Researcher: The target is the DUF3718 domain-containing protein from *Silicimonas* sp., and the binder is a nanobody.
Target sequence: MKIETAALVAMSVLATDALAESPAQPLRGLFCASEAHLDAALIRYQAGENMAVILAQLNEFEQVCTLADRISYIVTAPIALGRAGSSGPFKYRAILVAVQVGANLRQIEPPVAVFFFREMPIENAAMET
Starting binder sequence: EVQLLESGGGLVQPGGSLRLSCAASGRTSSIVSMAWFRQAPGKERELVSEITRGGSTKYADSVKGRFTISRDNSKNTLYLQMNSLKPEDTAVYYCNALVGIGLNFFDYWGQGTLVTVSS
Every structure and binding effect discussed here is a computer prediction; none is a laboratory measurement.

Researcher: How would binding to the target shift if the binder took on S33E in CDR1 together with N96D and A97Y in CDR3?

Modeller: It would probably weaken, by a large margin, so the starting sequence stays the parent. There, S33 and N96 each hydrogen-bond to the target's R106, and A97 only grazes it. The model finds no settled placement for the new design, so there are no new contacts to compare. Charge alone doesn't explain the drop, since acids should attract a positive arginine.

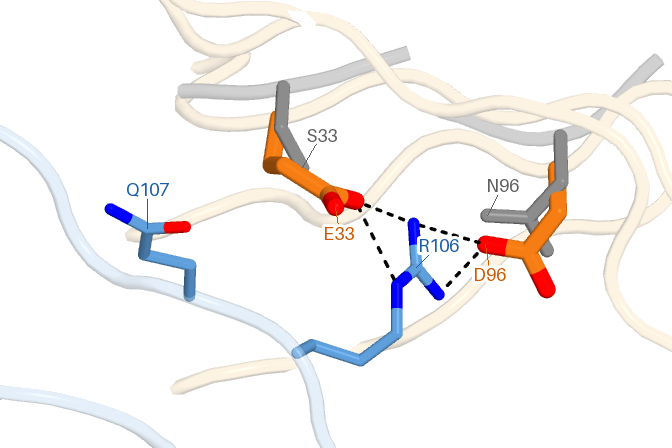
The binder's S33E and N96D near the target's R106 and Q107, with old side chains gray, new ones orange and target residues blue. Only one of the repeated predictions is pictured each time, with dashes for its possible hydrogen bonds; some don't hold up in repeat predictions, and the text doesn't count them.

Researcher: Do G54F in CDR2 and L103I in CDR3 weaken or strengthen binding to the target?

Modeller: They strengthen it, by prediction, and both mutations enter the parent. G54 hardly meets the target's E109, while F54 packs against E109 and P110. L103 lies on the target's F31, C32 and V114; I103 keeps those contacts and adds A33, V64, C65 and T66. Its backbone hydrogen bond to Y73 stays. The added nonpolar contact may be the reason, though the two mutations can't be separated.

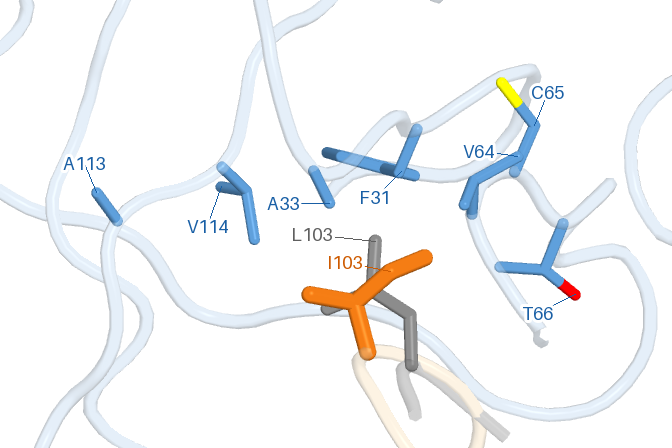
The binder's L103I beside the target's F31, A33, V64, C65, T66, A113 and V114.

Researcher: Would S33W in CDR1, with I101K and F105L in CDR3, hurt how this binder sticks to the target?

Modeller: Yes, it's predicted to hurt badly, and the parent is unchanged. In the parent, S33 hydrogen-bonds to the target's R106, I101 packs on Q63, and F105 packs on Y73, L96, V99 and I108. The new design has no reliable predicted placement. Losing the aromatic ring at 105 may be part of the cost, but the three mutations come together.

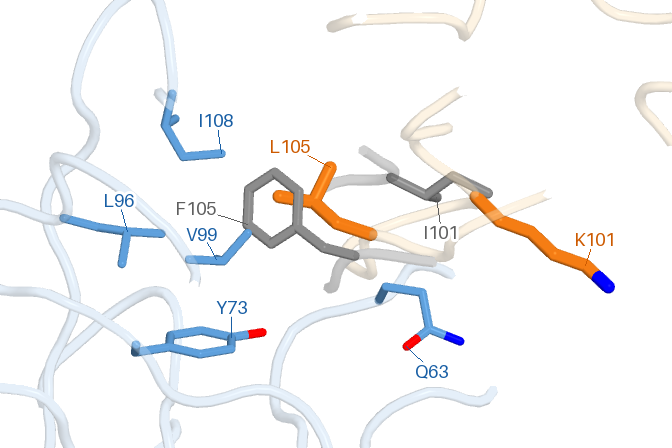
The binder's I101K and F105L, laid onto the earlier design's pose, near the target's Q63, Y73, L96, V99 and I108.

Researcher: How would binding shift if the binder took on E50P and S56A, both in CDR2?

Modeller: It would probably not shift, and the parent stays. E50 has a salt bridge with the target's R106, and S56 hydrogen-bonds to E109. P50 and A56 only brush those residues, and the binder's K58 also loses its hydrogen bond to the backbone of the target's L105. Proline and alanine can't replace the lost polar side-chain contacts, so the steady result suggests that those contacts add little here.

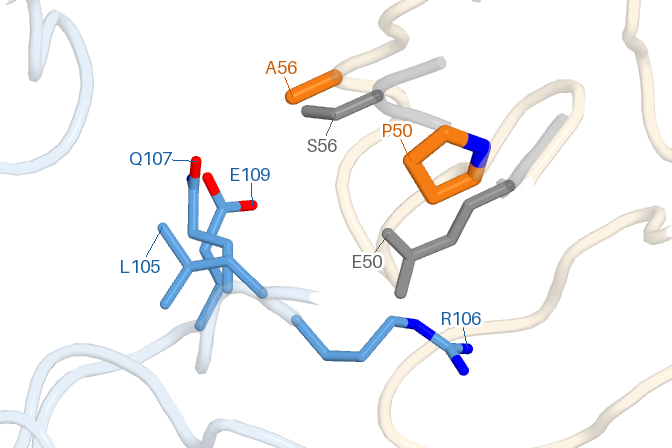
The binder's E50P and S56A near the target's L105, R106, Q107 and E109.

Researcher: Do S33D and A35V in CDR1, plus N104R in CDR3, weaken or strengthen binding to the target?

Modeller: Strengthen, according to the model, and all three join the parent. D33 replaces serine's hydrogen bond to the target's R106 with a salt bridge and packing. V35 packs on R106, which A35 hardly reaches. R104 keeps the hydrogen bond to Q63, gives up the one to T66, and packs on Q63, C65 and T66. Meanwhile, E50 loses its contacts with R106, and S56 its hydrogen bond to E109. Aspartate's negative charge suits R106, a plausible contribution to a gain that belongs to the whole set.

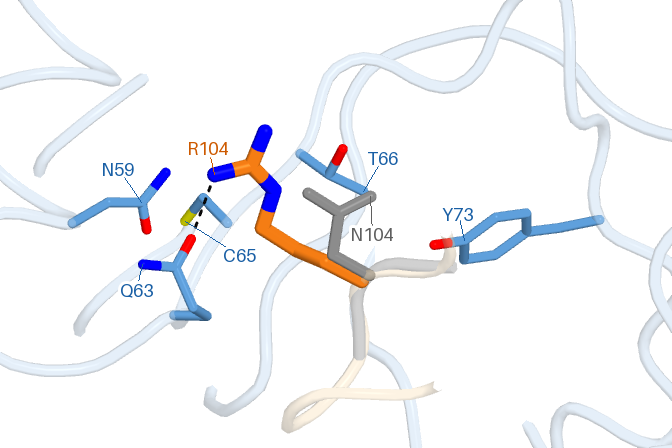
The binder's N104R near the target's N59, Q63, C65, T66 and Y73.

Researcher: Would V35E in CDR1, F54R in CDR2 and D107Q in CDR3 hurt how this binder sticks to the target?

Modeller: Yes, they're expected to hurt, and the parent stays. E35 gains a salt bridge with the target's R106 and a hydrogen bond to N104, but D33 stops packing on R106 and F37 stops packing on N104. R54 barely meets E109, losing phenylalanine's packing there and on P110. Q107 swaps aspartate's salt bridge with the target's R70 for packing on V101 and a hydrogen bond to R106. Neutral glutamine can't restore that charge pair, which may matter, though the mutations aren't separated.

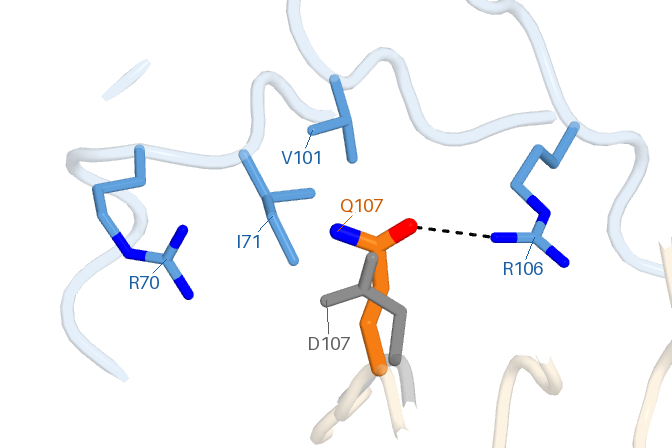
The binder's D107Q near the target's R70, I71, V101 and R106.

Researcher: How would binding shift if the binder took on D107F alone, in CDR3?

Modeller: It would likely weaken, so D107 remains in the parent. The salt bridge with the target's R70 disappears. F107 instead packs on I71, V99, V101, N104 and R106, while the binder's F105 loses its packing on Y73. The wider contact apparently doesn't repay the lost charge pair.

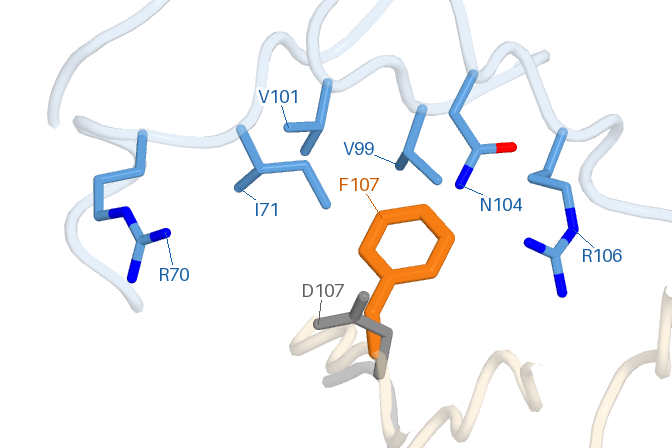
The binder's D107F near the target's R70, I71, V99, V101, N104 and R106.

Researcher: Do A97E, F105L and D107S, all in CDR3, weaken or strengthen binding to the target?

Modeller: They weaken it greatly in the prediction, and the parent holds. A97 just touches the target's R106, F105 packs on Y73, L96, V99 and I108, and D107 pairs with R70. No dependable pose emerges for the new design. Serine's lack of charge rules out the salt bridge to R70, a possible factor, but the blame can't be divided among the three.

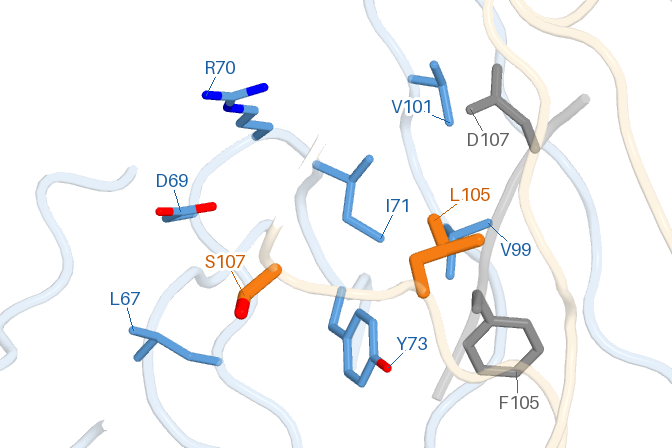
The binder's F105L and D107S near the target's L67, D69, R70, I71, Y73, V99 and V101.

Researcher: Would F54N and S56V in CDR2, with F106L in CDR3, hurt how this binder sticks to the target?

Modeller: No, likely no real effect, and the parent is kept. N54 only skims the target's E109, where F54 packs on both E109 and P110. V56 loses even serine's slight touch on E109, and L106 grazes I71 much as F106 does. Elsewhere, I103 gains F31, while R104 loses its hydrogen bond to Q63 and its packing on C65. The contacts don't clearly explain why binding holds steady.

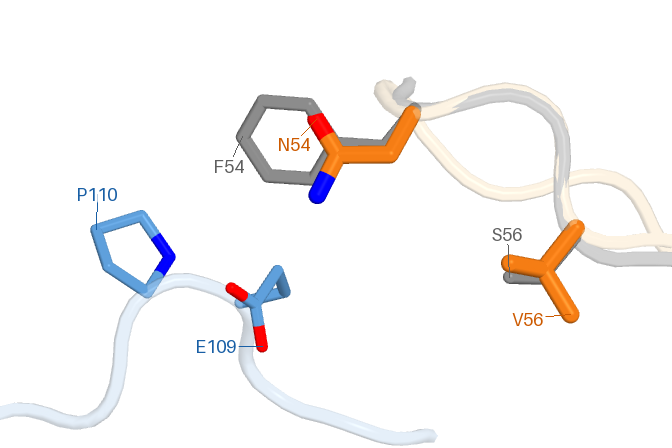
The binder's F54N and S56V near the target's E109 and P110.

Researcher: How would binding shift if the binder took on F54S in CDR2, with I101D and I103L in CDR3?

Modeller: It would probably weaken, leaving the parent as it is. S54 hydrogen-bonds to the target's E109 but loses phenylalanine's packing on E109 and P110. D101 hardly meets Q63, on which I101 packs. L103 gains F31 and keeps C32, A33, V114 and the backbone hydrogen bond to Y73, but loses V64, C65 and T66. R104 also leaves C65, while D107 gains V101. Reduced nonpolar contact may explain the drop, without showing which mutation matters most.

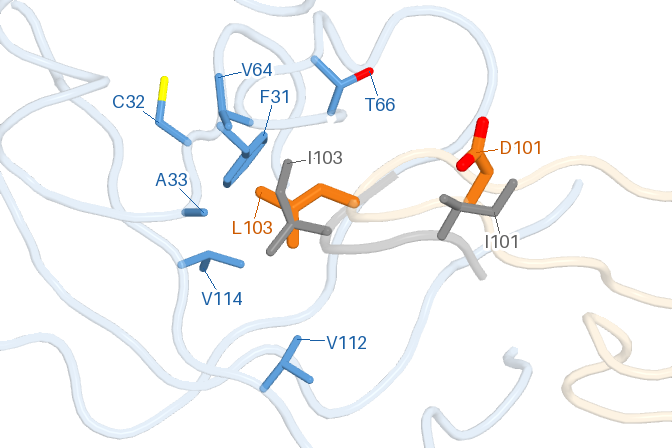
The binder's I101D and I103L near the target's F31, C32, A33, V64, T66, V112 and V114.

Researcher: Do V32N and V35A in CDR1, with I103L in CDR3, weaken or strengthen binding to the target?

Modeller: Weaken, and by a lot in the prediction; the parent stays. V32 only grazes the target's Q107 and I108, whereas N32 hydrogen-bonds to the backbone of E109. A35 loses valine's packing on R106, and L103 again trades V64, C65 and T66 for F31. E50 regains a salt bridge with R106, but D33 loses its packing there, I101 leaves Q63 and R104 leaves C65. The smaller alanine may cost some contact, but this set can't isolate its effect.

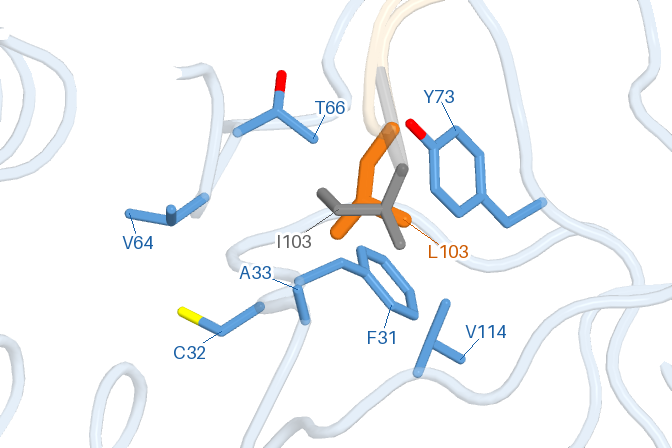
The binder's I103L near the target's F31, C32, A33, V64, T66, Y73 and V114.

Researcher: Would F105G, F106L and D107S, all in CDR3, hurt how this binder sticks to the target?

Modeller: Yes, a large loss is predicted, and the parent is retained. F105 packs on the target's Y73, L96, V99 and I108, F106 lightly touches I71, and D107 holds its salt bridge with R70. The model can't place the new design with confidence. Glycine has no side chain to replace the ring at 105, one likely cost among three joint mutations.

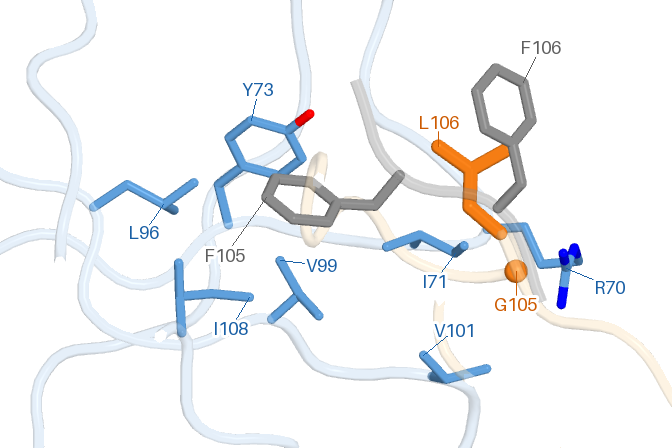
The binder's F105G and F106L, laid onto the earlier design's pose, near the target's R70, I71, Y73, L96, V99, V101 and I108.

Researcher: How would binding shift if the binder took on L98V alone, in CDR3?

Modeller: It would likely weaken, so L98 stays in the parent. Leucine packs on the target's V99 and R106; valine keeps only R106. The binder's E50 gains a hydrogen bond to the backbone of the target's Q107, I103 gains F31 and D107 gains V101, while R104 loses C65. Valine's smaller side chain probably gives up useful nonpolar contact.

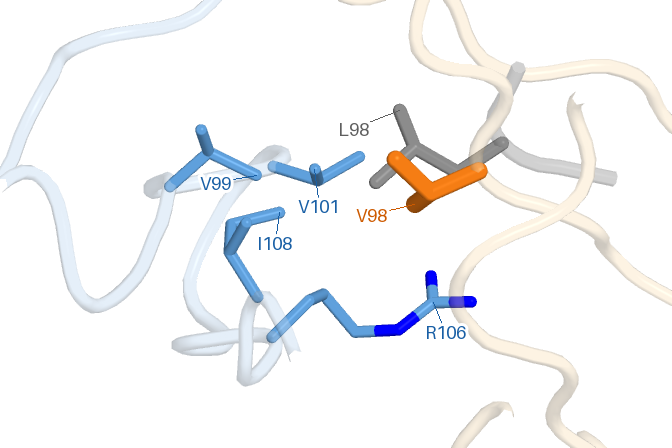
The binder's L98V near the target's V99, V101, R106 and I108.

Researcher: Do D33G in CDR1 and N96Q in CDR3 weaken or strengthen binding to the target?

Modeller: They weaken it, with a large predicted loss, and the parent stands. D33 packs on the target's R106 and forms a salt bridge with it; G33 offers only a backbone hydrogen bond. Q96 keeps asparagine's hydrogen bond to R106. E50 regains a salt bridge with R106, and D107 gains V101, yet neither rescues the design. Losing the negative charge at 33 is a likely reason, though N96Q may contribute.

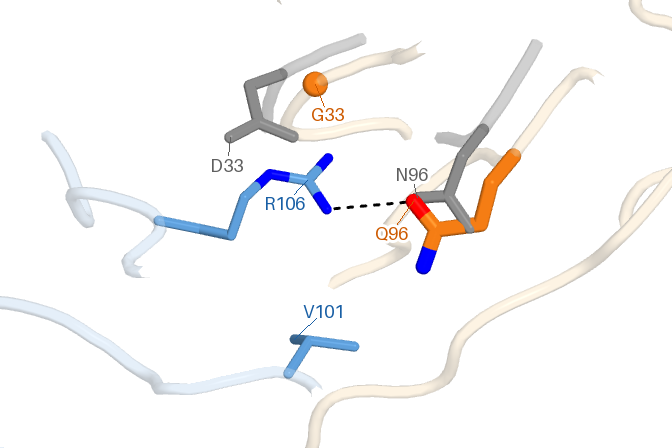
The binder's D33G and N96Q near the target's V101 and R106.

Researcher: Would V32N alone, in CDR1, hurt how this binder sticks to the target?

Modeller: No, it should help, actually, and it joins the parent. V32 only skims the target's Q107 and I108. N32 hydrogen-bonds to the backbone of Q107 and E109 and packs on I108. R53 now packs on E109, and F54 adds a backbone hydrogen bond to it. Asparagine's polar side chain can make hydrogen bonds that valine's can't, which probably underlies the gain.

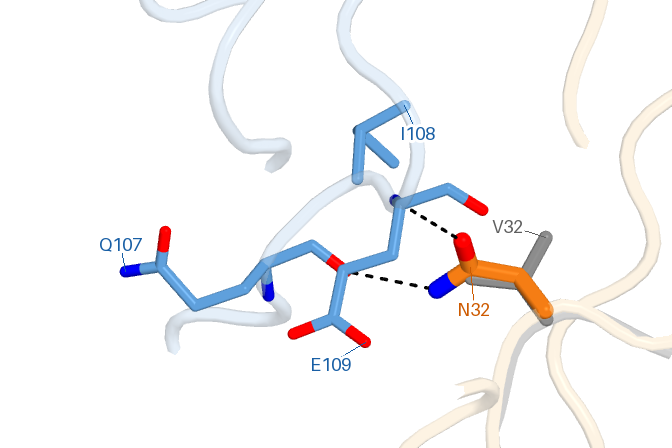
The binder's V32N near the target's Q107, I108 and E109.

Researcher: Which design is the overall best?

Modeller: This last one, predicted to bind far better than the start. It carries V32N, S33D, A35V, G54F, L103I and N104R.
Final binder sequence: EVQLLESGGGLVQPGGSLRLSCAASGRTSSINDMVWFRQAPGKERELVSEITRFGSTKYADSVKGRFTISRDNSKNTLYLQMNSLKPEDTAVYYCNALVGIGIRFFDYWGQGTLVTVSS

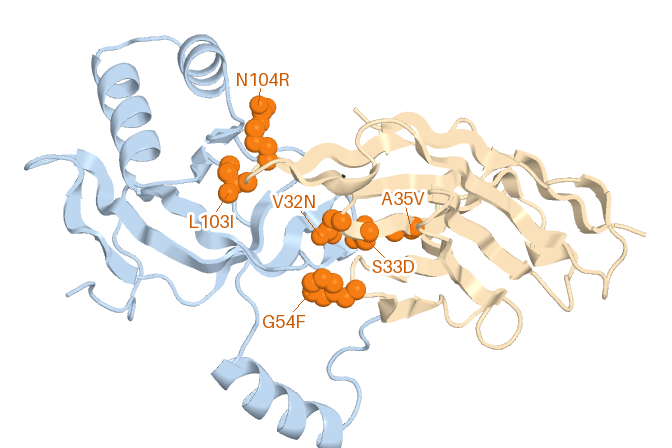
The whole final complex, with the target pale blue, the binder pale orange and the side chains that differ from the start shown as orange spheres.

Researcher: What does this target want from a binder?

Modeller: The predictions favor a polar CDR1 tip and a largely nonpolar CDR3. At 32, asparagine is supported on its own, reaching the target's backbone at Q107 and E109. At 33, aspartate suits R106; glutamate and glycine appear only in much weaker sets, so negative charge alone may not be enough. Valine at 35 is favored more tentatively, because alanine and glutamate were each tried in company.

In CDR3, keep leucine at 98, where valine alone weakens binding, and aspartate at 107, where phenylalanine alone does too. Phenylalanine at 105 looks important for the nonpolar patch around Y73, L96, V99 and I108: each set replacing it loses its settled pose. Isoleucine at 103 and 101 and arginine at 104 fit the best design, but their separate effects are unresolved. Keeping N96 is also prudent, since both sets changing it fall sharply.

CDR2 seems more forgiving. Changes at 50 and 56 can leave binding steady, and so can replacing F54 with asparagine, though sets with arginine or serine at 54 do worse. Above all, avoid giving up the charge pair with R70 or shrinking the nonpolar CDR3 contacts, and don't count a new salt bridge or hydrogen bond as a gain by itself.